Fitting a nanobody to a helical site on a bacterial RNA-binding protein

How can a binder cover exposed leucines, isoleucines and valines while also satisfying the charged side chains and backbone groups among them? Burying a hydrophobic surface usually pays, but a polar group stripped of water needs a new partner. This is the problem posed by a largely helical site on our target, a bacterial RNA-binding protein, or possibly one domain of it.

The target sequence: MKKIRRKLKRPVALGEILQDVLRASKIDINLEMVKLCDLWDNTVGPVIARNAQPGAIKGGLLVVHVSGASWMHHLQFEKEELIQKLNDALGKAAISDMRFKIGRL

The starting nanobody: QVQLVESGGGSVQAGGSLRLSCAASGYTSSISLMAWFRQAPGKGDERVAVIYIKRGITNYADSVKGRFTISQDNAKNTVYLQMNSLKPEDTALYYCASVIFYPGGGDEANWGQGTQVTVSS

A model of the two together, with the target as the first chain:
């Protein structure tokens, strides 16, 4: 059917192809943030997803926007477990810490 | 697997417009993002525009900002590239790609065959 890529002459891992493609040119896209946003709801579950959404990731710090103070307090107790689940979903240890902010989801 | 078919290419004079379409079929409900790339003769690939399907977030190469617009029609599993104010340097084979992210890795990319855009001065 359709070809994956017509320009490459040598075999490369699909993940490397995706990162090269997404990092080519001057488009500033954080691949880890894109993948995290895509997988969030299924990784943290629907209850958390309705009340918390990822906002930014930089230097291993994930900023998460939460719907209110009760959710901020609740997620502080689950922080380490969430980090483990999110890193498992990303397939690497991209997140080392989380910070929560009340904000629009 | 995802199959991608591009259309809408052709020849146009500088200053003109074209709209490209990339129709996806197959496992389309899992697509995370779609992107337009171009390959000019004798040059490498350039990422032109990206749309994150779930959130509708878009990004553009500096060379096309303000002239090109990527958009989606979720009901038809199709993304579009509206190209305005075309320049001869926009001449290229335009092709689209789809990306599916999987938990734990094994992300998938699919590519179309492309549609030629030729801009004459």
């Amino acid at each position: 059917m359709k070809k994956i890529r017509r320009k490459l002459k040598r075999p490369v891992a699909l993940g490397e192809i995706l990162q090269d493609v997404l990092r080519a040119s001057k488009i500033d896209i954080n691949l880890e943030m894109v993948k995290l946003c895509d997988l969030w709801d299924n990784t943290v579950g629907p209850v958390i997803a309705r009340n918390a959404q990822p906002g930014a990731i930089k230097g291993g710090l994930l900023v998460v926007h939460v719907s209110g103070a009760s959710w901020m307090h609740h997620l502080q107790f689950e922080k380490e477990e969430l980090i483990q689940k999110l890193n498992d979903a990303l397939g690497k240890a991209a997140i080392s810490d989380m910070r929560f902010k009340i904000g629009r989801l | 697997q995802v199959q991608l078919v591009e259309s809408g290419g052709g020849s146009v004079q500088a200053g003109g417009s074209l709209r490209l379409s990339c129709a996806a079929s197959g496992y389309t409900s899992s697509i995370s993002l779609m992107a337009w790339f171009r390959q000019a003769p004798g040059k490498g690939d350039e990422r032109v525009a990206v749309i994150y399907i779930k959130r509708g977030i878009t990004n553009y190469a500096d060379s096309v900002k303000g002239r090109f617009t990527i958009s989606q029609d979720n009901a038809k599993n199709t993304v579009y590239l509206q190209m305005n104010s075309l320049k001869p340097e926009d001449t290229a084979l335009y092709y689209c790609a789809s990306v599916i992210f999987y938990p734990g890795g094994g992300d998938e990319a699919n590519w179309g065959q492309g549609t030629q855009v030729t801009v004459s001065s």

All structures and effects on binding here come from a computer model's assessment of the interface, not from measurement.

At the start, the binder's framework residues F37, R47 and W111 lie against target V21 and I27. In CDR1, S32 hydrogen-bonds to target D38, while CDR2 reaches target I27, V34, C37, D38 and Q53. CDR3 runs from target L18 past K35 to D88 and A89. Each trial alters the best design so far, the incumbent, and every substitution is in the binder.

1. What happens when aromatic rings enter CDR1 and CDR3 through L33→W/P103→F? Predicted affinity is lower. Binder L33 only grazes target V34, and binder P103 rests against target L39. The model cannot place the variant reliably, so there are no new contacts to show which ring is responsible. The starting design remains the incumbent.

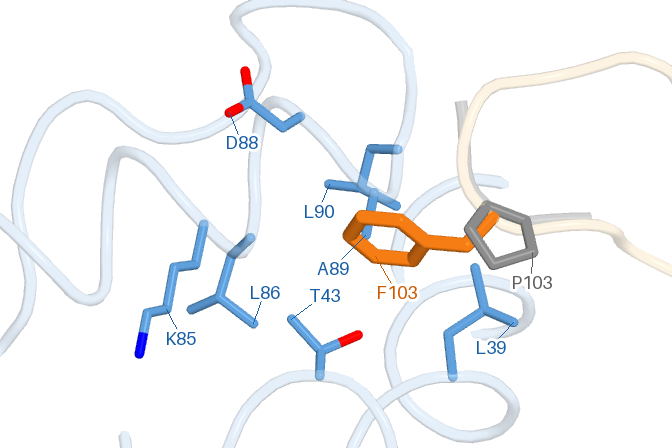
P103→F, with the variant laid onto the earlier pose near target L39, D88 and A89, shows the old side chain in gray, the new in orange and target residues in blue. Here and below, any dashes link polar atoms that lie close in one sampled model; the text counts only contacts that most of the models share.

2. What does a single added hydroxyl, F101→Y, do in CDR3? It is predicted to impair binding, and the substitution is dropped. The phenylalanine sits among target L31, V34, K35 and D38, whereas the tyrosine variant finds no dependable binding mode. Perhaps this space suits a nonpolar ring of phenylalanine's dimensions and cannot accommodate a polar tip.

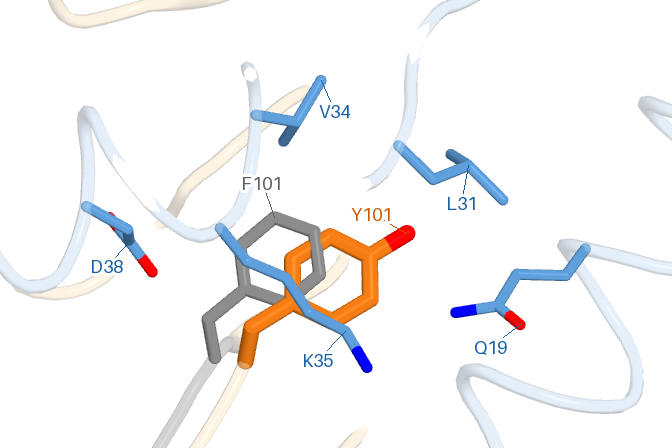
F101→Y is shown with target L31, V34, K35 and D38.

3. How does Y52→V/A109→E fare, shrinking a CDR2 side chain and lengthening one in CDR3? The pair is computed to be favorable and gives a new incumbent. Binder V52 keeps the tyrosine's contact with target V34. Binder E109 touches target L14 and G15 as well as the L18 that alanine reaches. The binder shifts, giving up the hydrogen bond from its K54 to the target D38 backbone and the contact of its W111 with target V21. Glutamate's reach may help, but this trial cannot divide the credit.

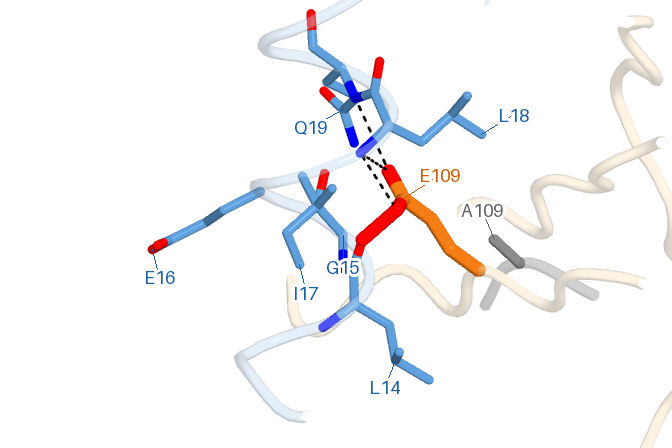
A109→E appears beside the target stretch from L14 to Q19.

4. Does it matter if that acid is one carbon shorter, as in E109→D? The variant is less likely to bind, by the model, so glutamate stays. Aspartate retains target L14 but loses G15 and L18. The binder also moves, its framework trading target V21, L22 and I27 for L14 and I17. Since the charge is unchanged, length seems to be what counts.

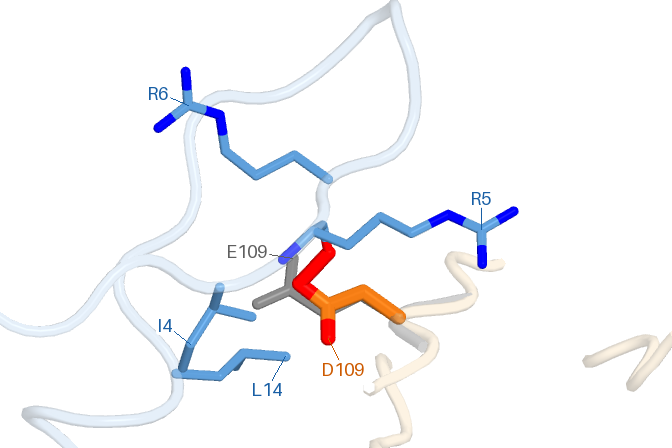
E109→D is drawn with the old binder laid onto the new pose, near target I4, R5, R6 and L14.

5. And what of an extra carbon in CDR3, with V99→L? Predicted affinity is higher, and leucine is carried forward. Valine touches target L18, while leucine lies against target Q19. Elsewhere, binder V52 gains target I29, as binder R47 and E109 lose target L22 and L14, respectively. Leucine may fit this helix better, although the mixed exchange of contacts does not settle the reason.

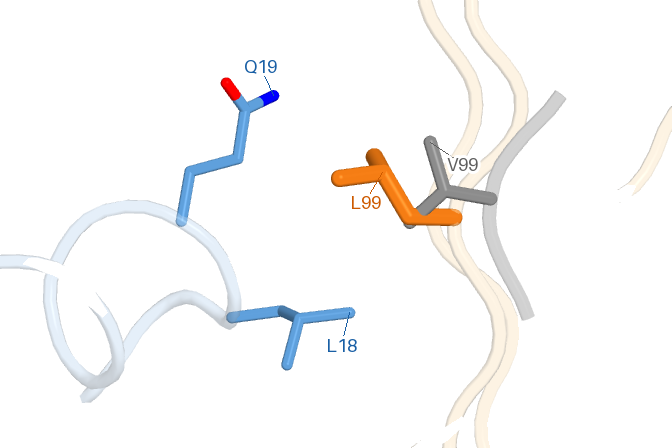
V99→L is shown beside target L18 and Q19.

6. What follows from S32→A/P103→Y, which removes a CDR1 hydroxyl and replaces the CDR3 proline? Together they are predicted to improve binding, and both join the incumbent. Binder A32 touches target D38 without serine's hydrogen bond, which binder S30 now supplies. Binder Y103 meets target A89, where proline meets L39. In the shifted pose, binder K54 gains a salt bridge to target D41, and binder R55 hydrogen-bonds to the backbone of target P54. These polar pairings plausibly contribute, but neither substitution can claim them alone.

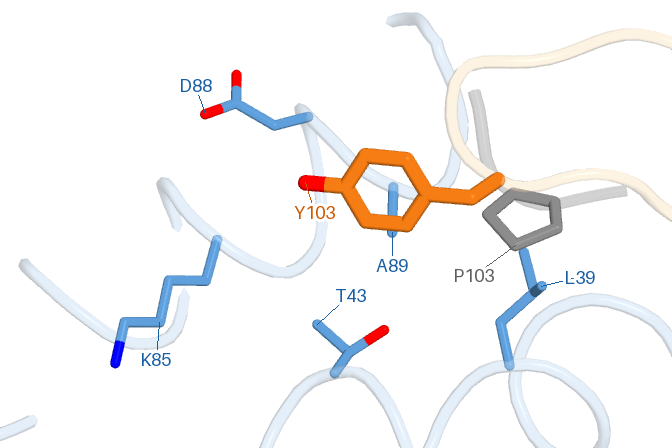
P103→Y is shown with target L39, T43, K85, D88 and A89.

7. How does the site respond to more hydrophobic bulk, through V50→I/L99→F? Predicted affinity is much lower, and neither is kept. In CDR2, isoleucine retains valine's contact with target I29 and adds L22. In CDR3, phenylalanine touches target L18 in place of leucine's Q19. These contacts do not explain so large a loss or show which substitution causes it.

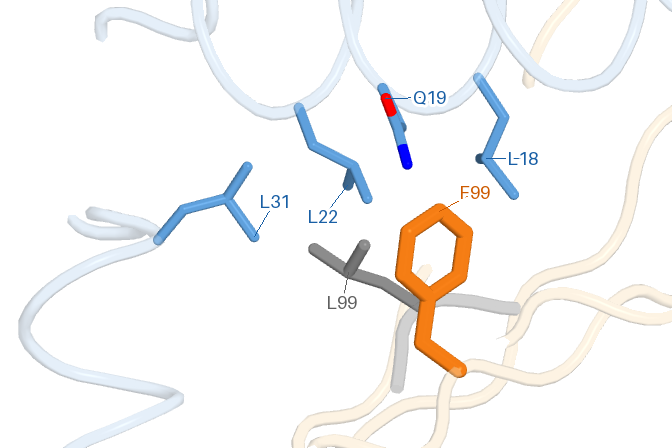
L99→F appears among target L18, Q19, L22 and L31.

8. What if K54→G removes a side chain from CDR2? The change is computed to be unfavorable, so lysine stays. Besides its salt bridge to target D41, lysine hydrogen-bonds to target Q53 and the C37 backbone. Glycine makes no lasting contact, and the binder shifts, with its V52 and F101 both leaving target V34. The long, positively charged donor probably helps hold the binder in register.

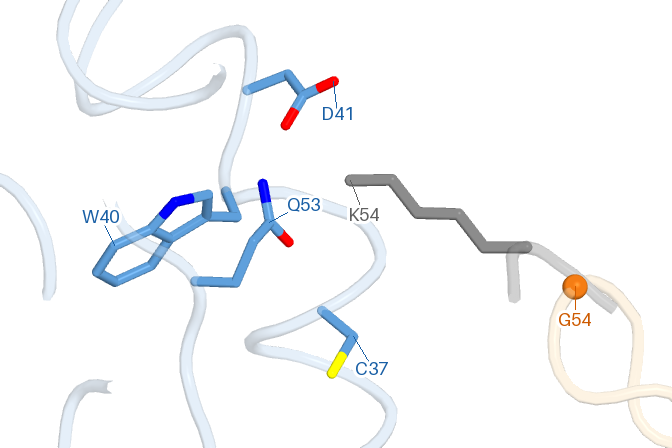
K54→G is shown with target C37, W40, D41 and Q53.

9. What is the effect of trimming a CDR3 ring to a methyl group, F101→A? It is predicted to impair binding severely, and the incumbent stands. The incumbent's ring lies against target V34 and K35, and without it the model finds no convincing complex. Alanine is presumably too small to cover the valine and the hydrocarbon stem of the lysine.

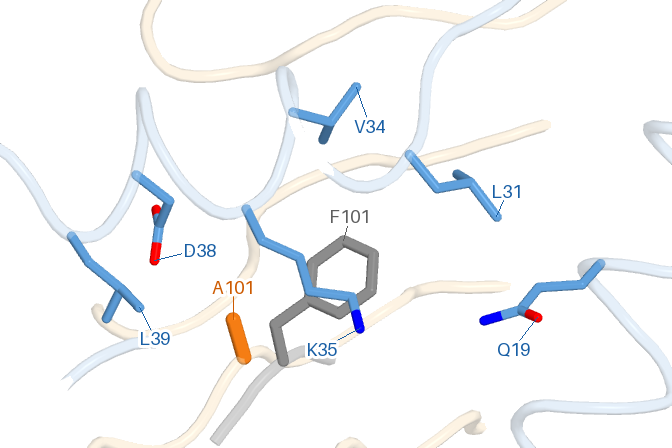
F101→A is drawn with target residues including V34, K35 and D38.

10. How does CDR3 take G104→L/D107→N, which adds a side chain and removes a charge? By the model, this variant is far less likely to bind, and it is set aside. Binder D107 hydrogen-bonds to target Q19, while asparagine finds no regular partner. Binder L104 keeps glycine's backbone bond to target A89 and adds D88, but the pose moves and binder V52 loses target V34. Added hydrogen bonds evidently do not guarantee a better prediction, and either substitution could be at fault.

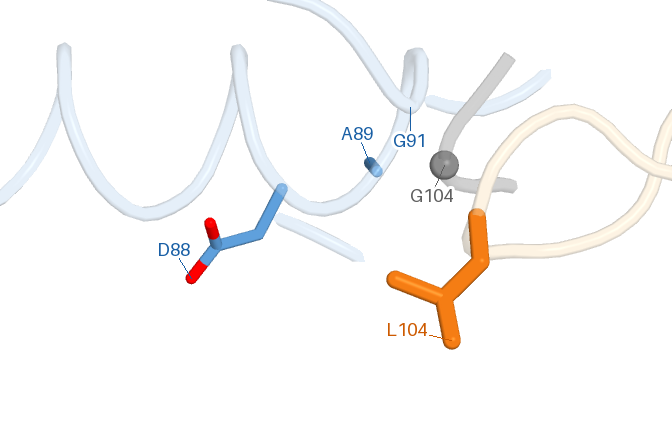
G104→L is shown near target D88, A89 and G91.

11. Suppose neighboring aromatics give way to an acid and a branched side chain, F101→D/Y102→V: what then? The pair is computed to be strongly unfavorable and is discarded. Binder Y102 only brushes target L39 and A89, whereas binder F101 covers target V34 and K35. The variant has no trustworthy placement. Losing the F101 ring could suffice, given trial 9, and an acid near target D38 might add repulsion.

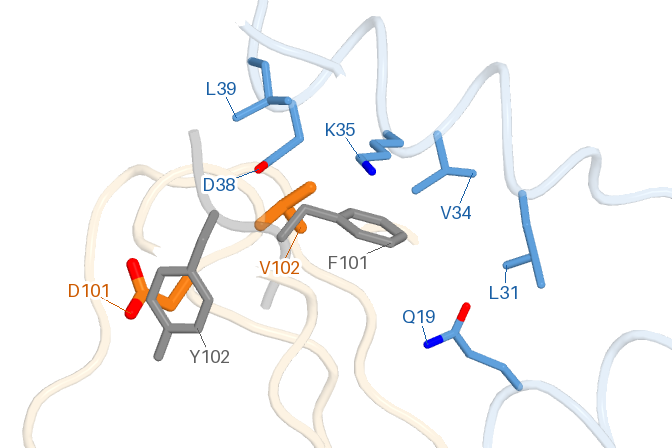
F101→D/Y102→V is laid onto the earlier pose beside target V34, K35, D38 and L39.

12. What does S98→N/G104→L do, with binder D107 left in place? Predicted affinity is far lower, and the incumbent is unchanged. Binder S98 makes only glancing contact with target L18, and binder G104 bonds to the target A89 backbone. The variant's position is too uncertain to interpret. Suspicion falls on the leucine shared with trial 10, although neither trial isolates it.

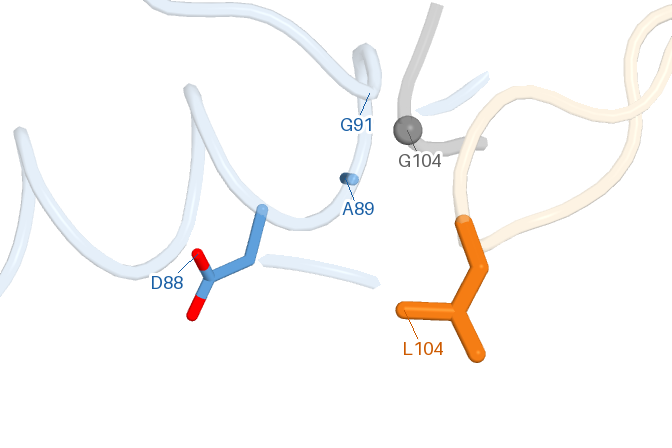
G104→L appears with target D88, A89 and G91.

13. What comes of a flexible side chain and a larger ring in CDR3, F101→M/Y103→W? They are predicted to impair binding greatly, and both are dropped. The incumbent's F101 meets target V34 and K35, and its Y103 meets target A89, but the variant yields no reliable arrangement. Methionine may lack the flat shape this spot seems to prefer, though tryptophan could also be responsible.

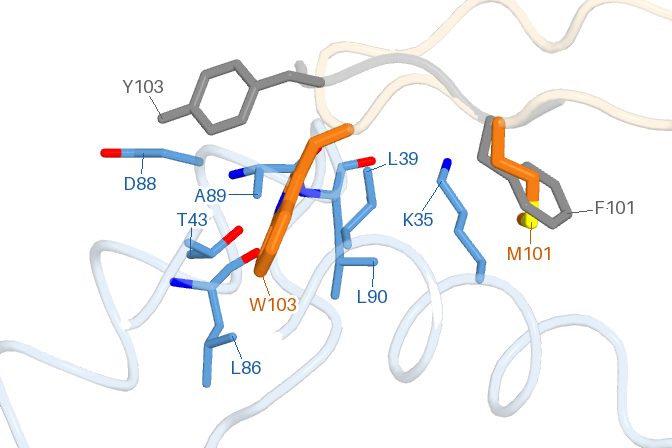
F101→M/Y103→W is laid onto the earlier pose near target K35, L39, D88 and A89.

14. How does G104→D behave on its own? It leaves the design much less likely to bind, by the model, so glycine stays. The backbone bond to target A89 disappears, and aspartate gains no stable contact. As the pose shifts, binder Y103 also leaves target A89, and a salt bridge from binder D107 to target K35 does not compensate. The loop may need glycine's small size and backbone freedom, which would fit the leucine trials too.

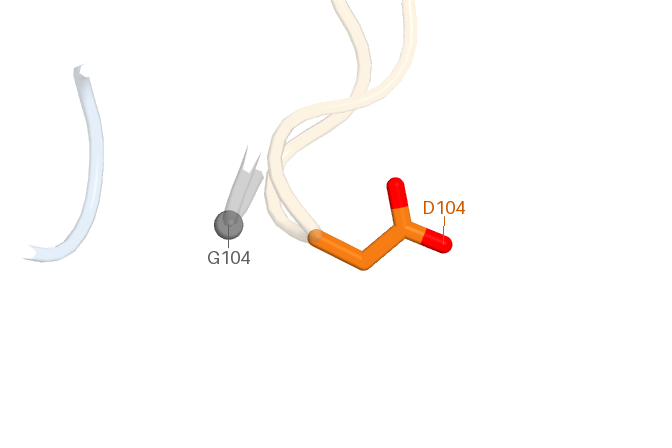
G104→D is shown with the old binder laid onto the new pose and no target residue close enough to draw.

15. What about V50→L/E109→Y, enlarging a CDR2 residue and exchanging a CDR3 acid for a ring? Predicted affinity is lower, and the incumbent holds. Leucine gives up valine's contact with target I29 and scarcely reaches L22. Tyrosine lies against target L14, G15 and L18, but lacks glutamate's hydrogen bonds to the backbone of target L18 and Q19. The binder shifts, and its S30 and R55 lose their bonds to target D38 and P54. New contacts, including binder Y102's backbone bond to target K35, apparently do not repay these losses.

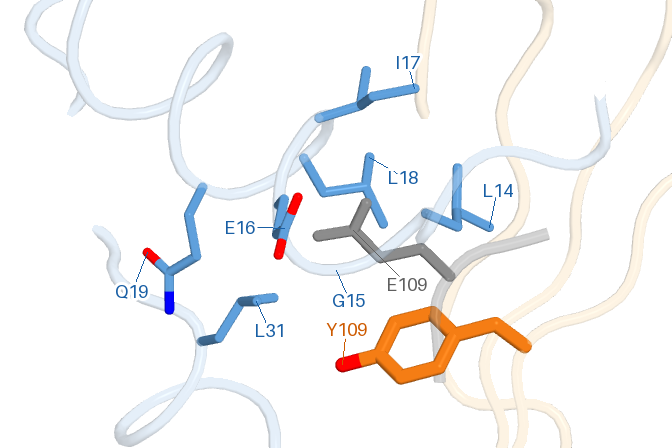
E109→Y is drawn beside target L14 through Q19 and L31.

16. What if D107→E/E109→R lengthens one CDR3 acid and reverses the charge of the other? The result is computed to be highly unfavorable and is not kept. Binder E107 loses aspartate's hydrogen bond to target Q19. Arginine touches target G15 but forfeits glutamate's bonds to the backbone of target L18 and Q19. A likely reason is that a carboxylate accepts hydrogen bonds from backbone NH groups and arginine's side chain cannot, though each substitution's share is unknown.

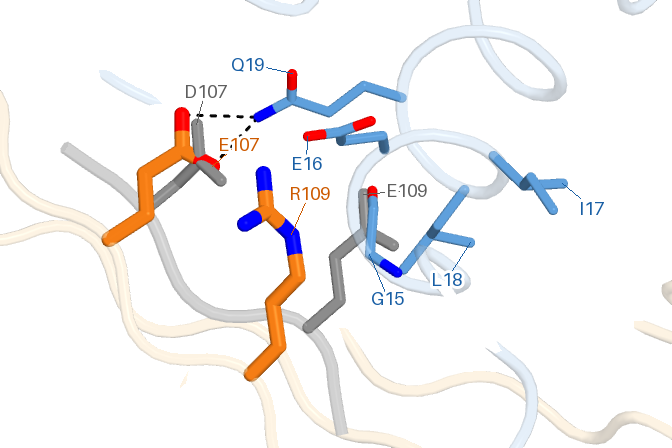
D107→E/E109→R is shown with target G15 through Q19.

17. Does M34→I, a hydrophobic exchange in CDR1, make any difference? It is predicted to improve binding, and the variant becomes the incumbent. Neither methionine nor isoleucine makes sustained contact with the target, so the contacts offer no explanation. This position usually faces a nanobody's core, and an effect on loop support is possible.

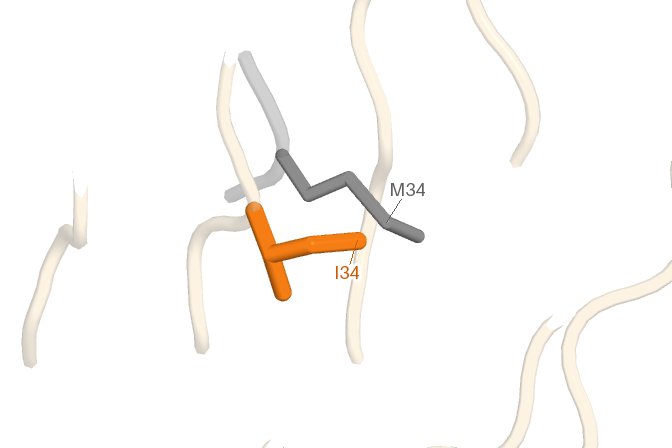
M34→I is shown with no target residue near enough to draw.

The best design overall is that of trial 17, carrying S32→A/M34→I/Y52→V/V99→L/P103→Y/A109→E. Its predicted affinity is much higher than that of the starting nanobody, and the model is confident of its interface.

Its sequence: QVQLVESGGGSVQAGGSLRLSCAASGYTSSIALIAWFRQAPGKGDERVAVIVIKRGITNYADSVKGRFTISQDNAKNTVYLQMNSLKPEDTALYYCASLIFYYGGGDEENWGQGTQVTVSS

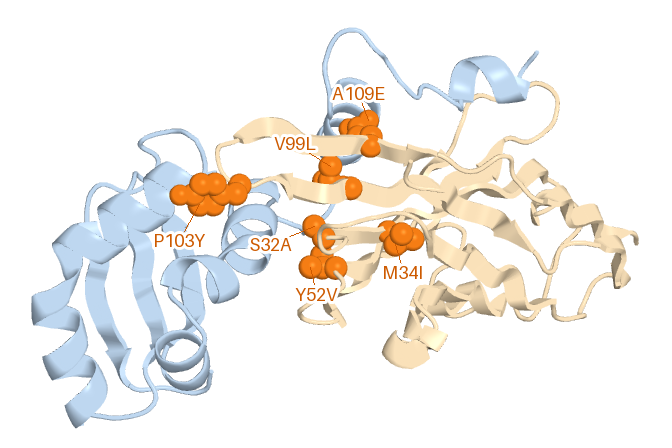
The whole final complex is shown with the target pale blue, the binder pale orange and the side chains that differ from the start as orange spheres.

What, then, does this target want from a binder? In CDR3, the predictions favor phenylalanine at 101 against target V34 and K35, and glycine at 104, with its backbone bonded to target A89. They favor leucine at 99 beside target Q19 and an acid of glutamate's length at 109, which in the final design bonds to the backbone of target I17, L18 and Q19. In CDR2, they favor lysine at 54, pairing with target D41 and donating hydrogen bonds nearby. Away from the interface, isoleucine is preferred to methionine at binder position 34.

Paired substitutions give less direct support to binder A32 by target D38, binder Y103 by target A89, binder D107 by target Q19, and compact valines at binder positions 50 and 52 over target I29 and V34. The binder's framework residues F37, R47 and W111 cover target I17, L18, V21 and I27, though no trial varies them.

The predictions argue against shrinking binder F101 or giving it a polar group, putting a side chain on G104, stripping K54 or shortening E109. Combinations that enlarge binder V50 or replace D107 also fare poorly. The model favors hydrophobic side chains sized to their patches, with polar groups that reach the target's charges and exposed backbone.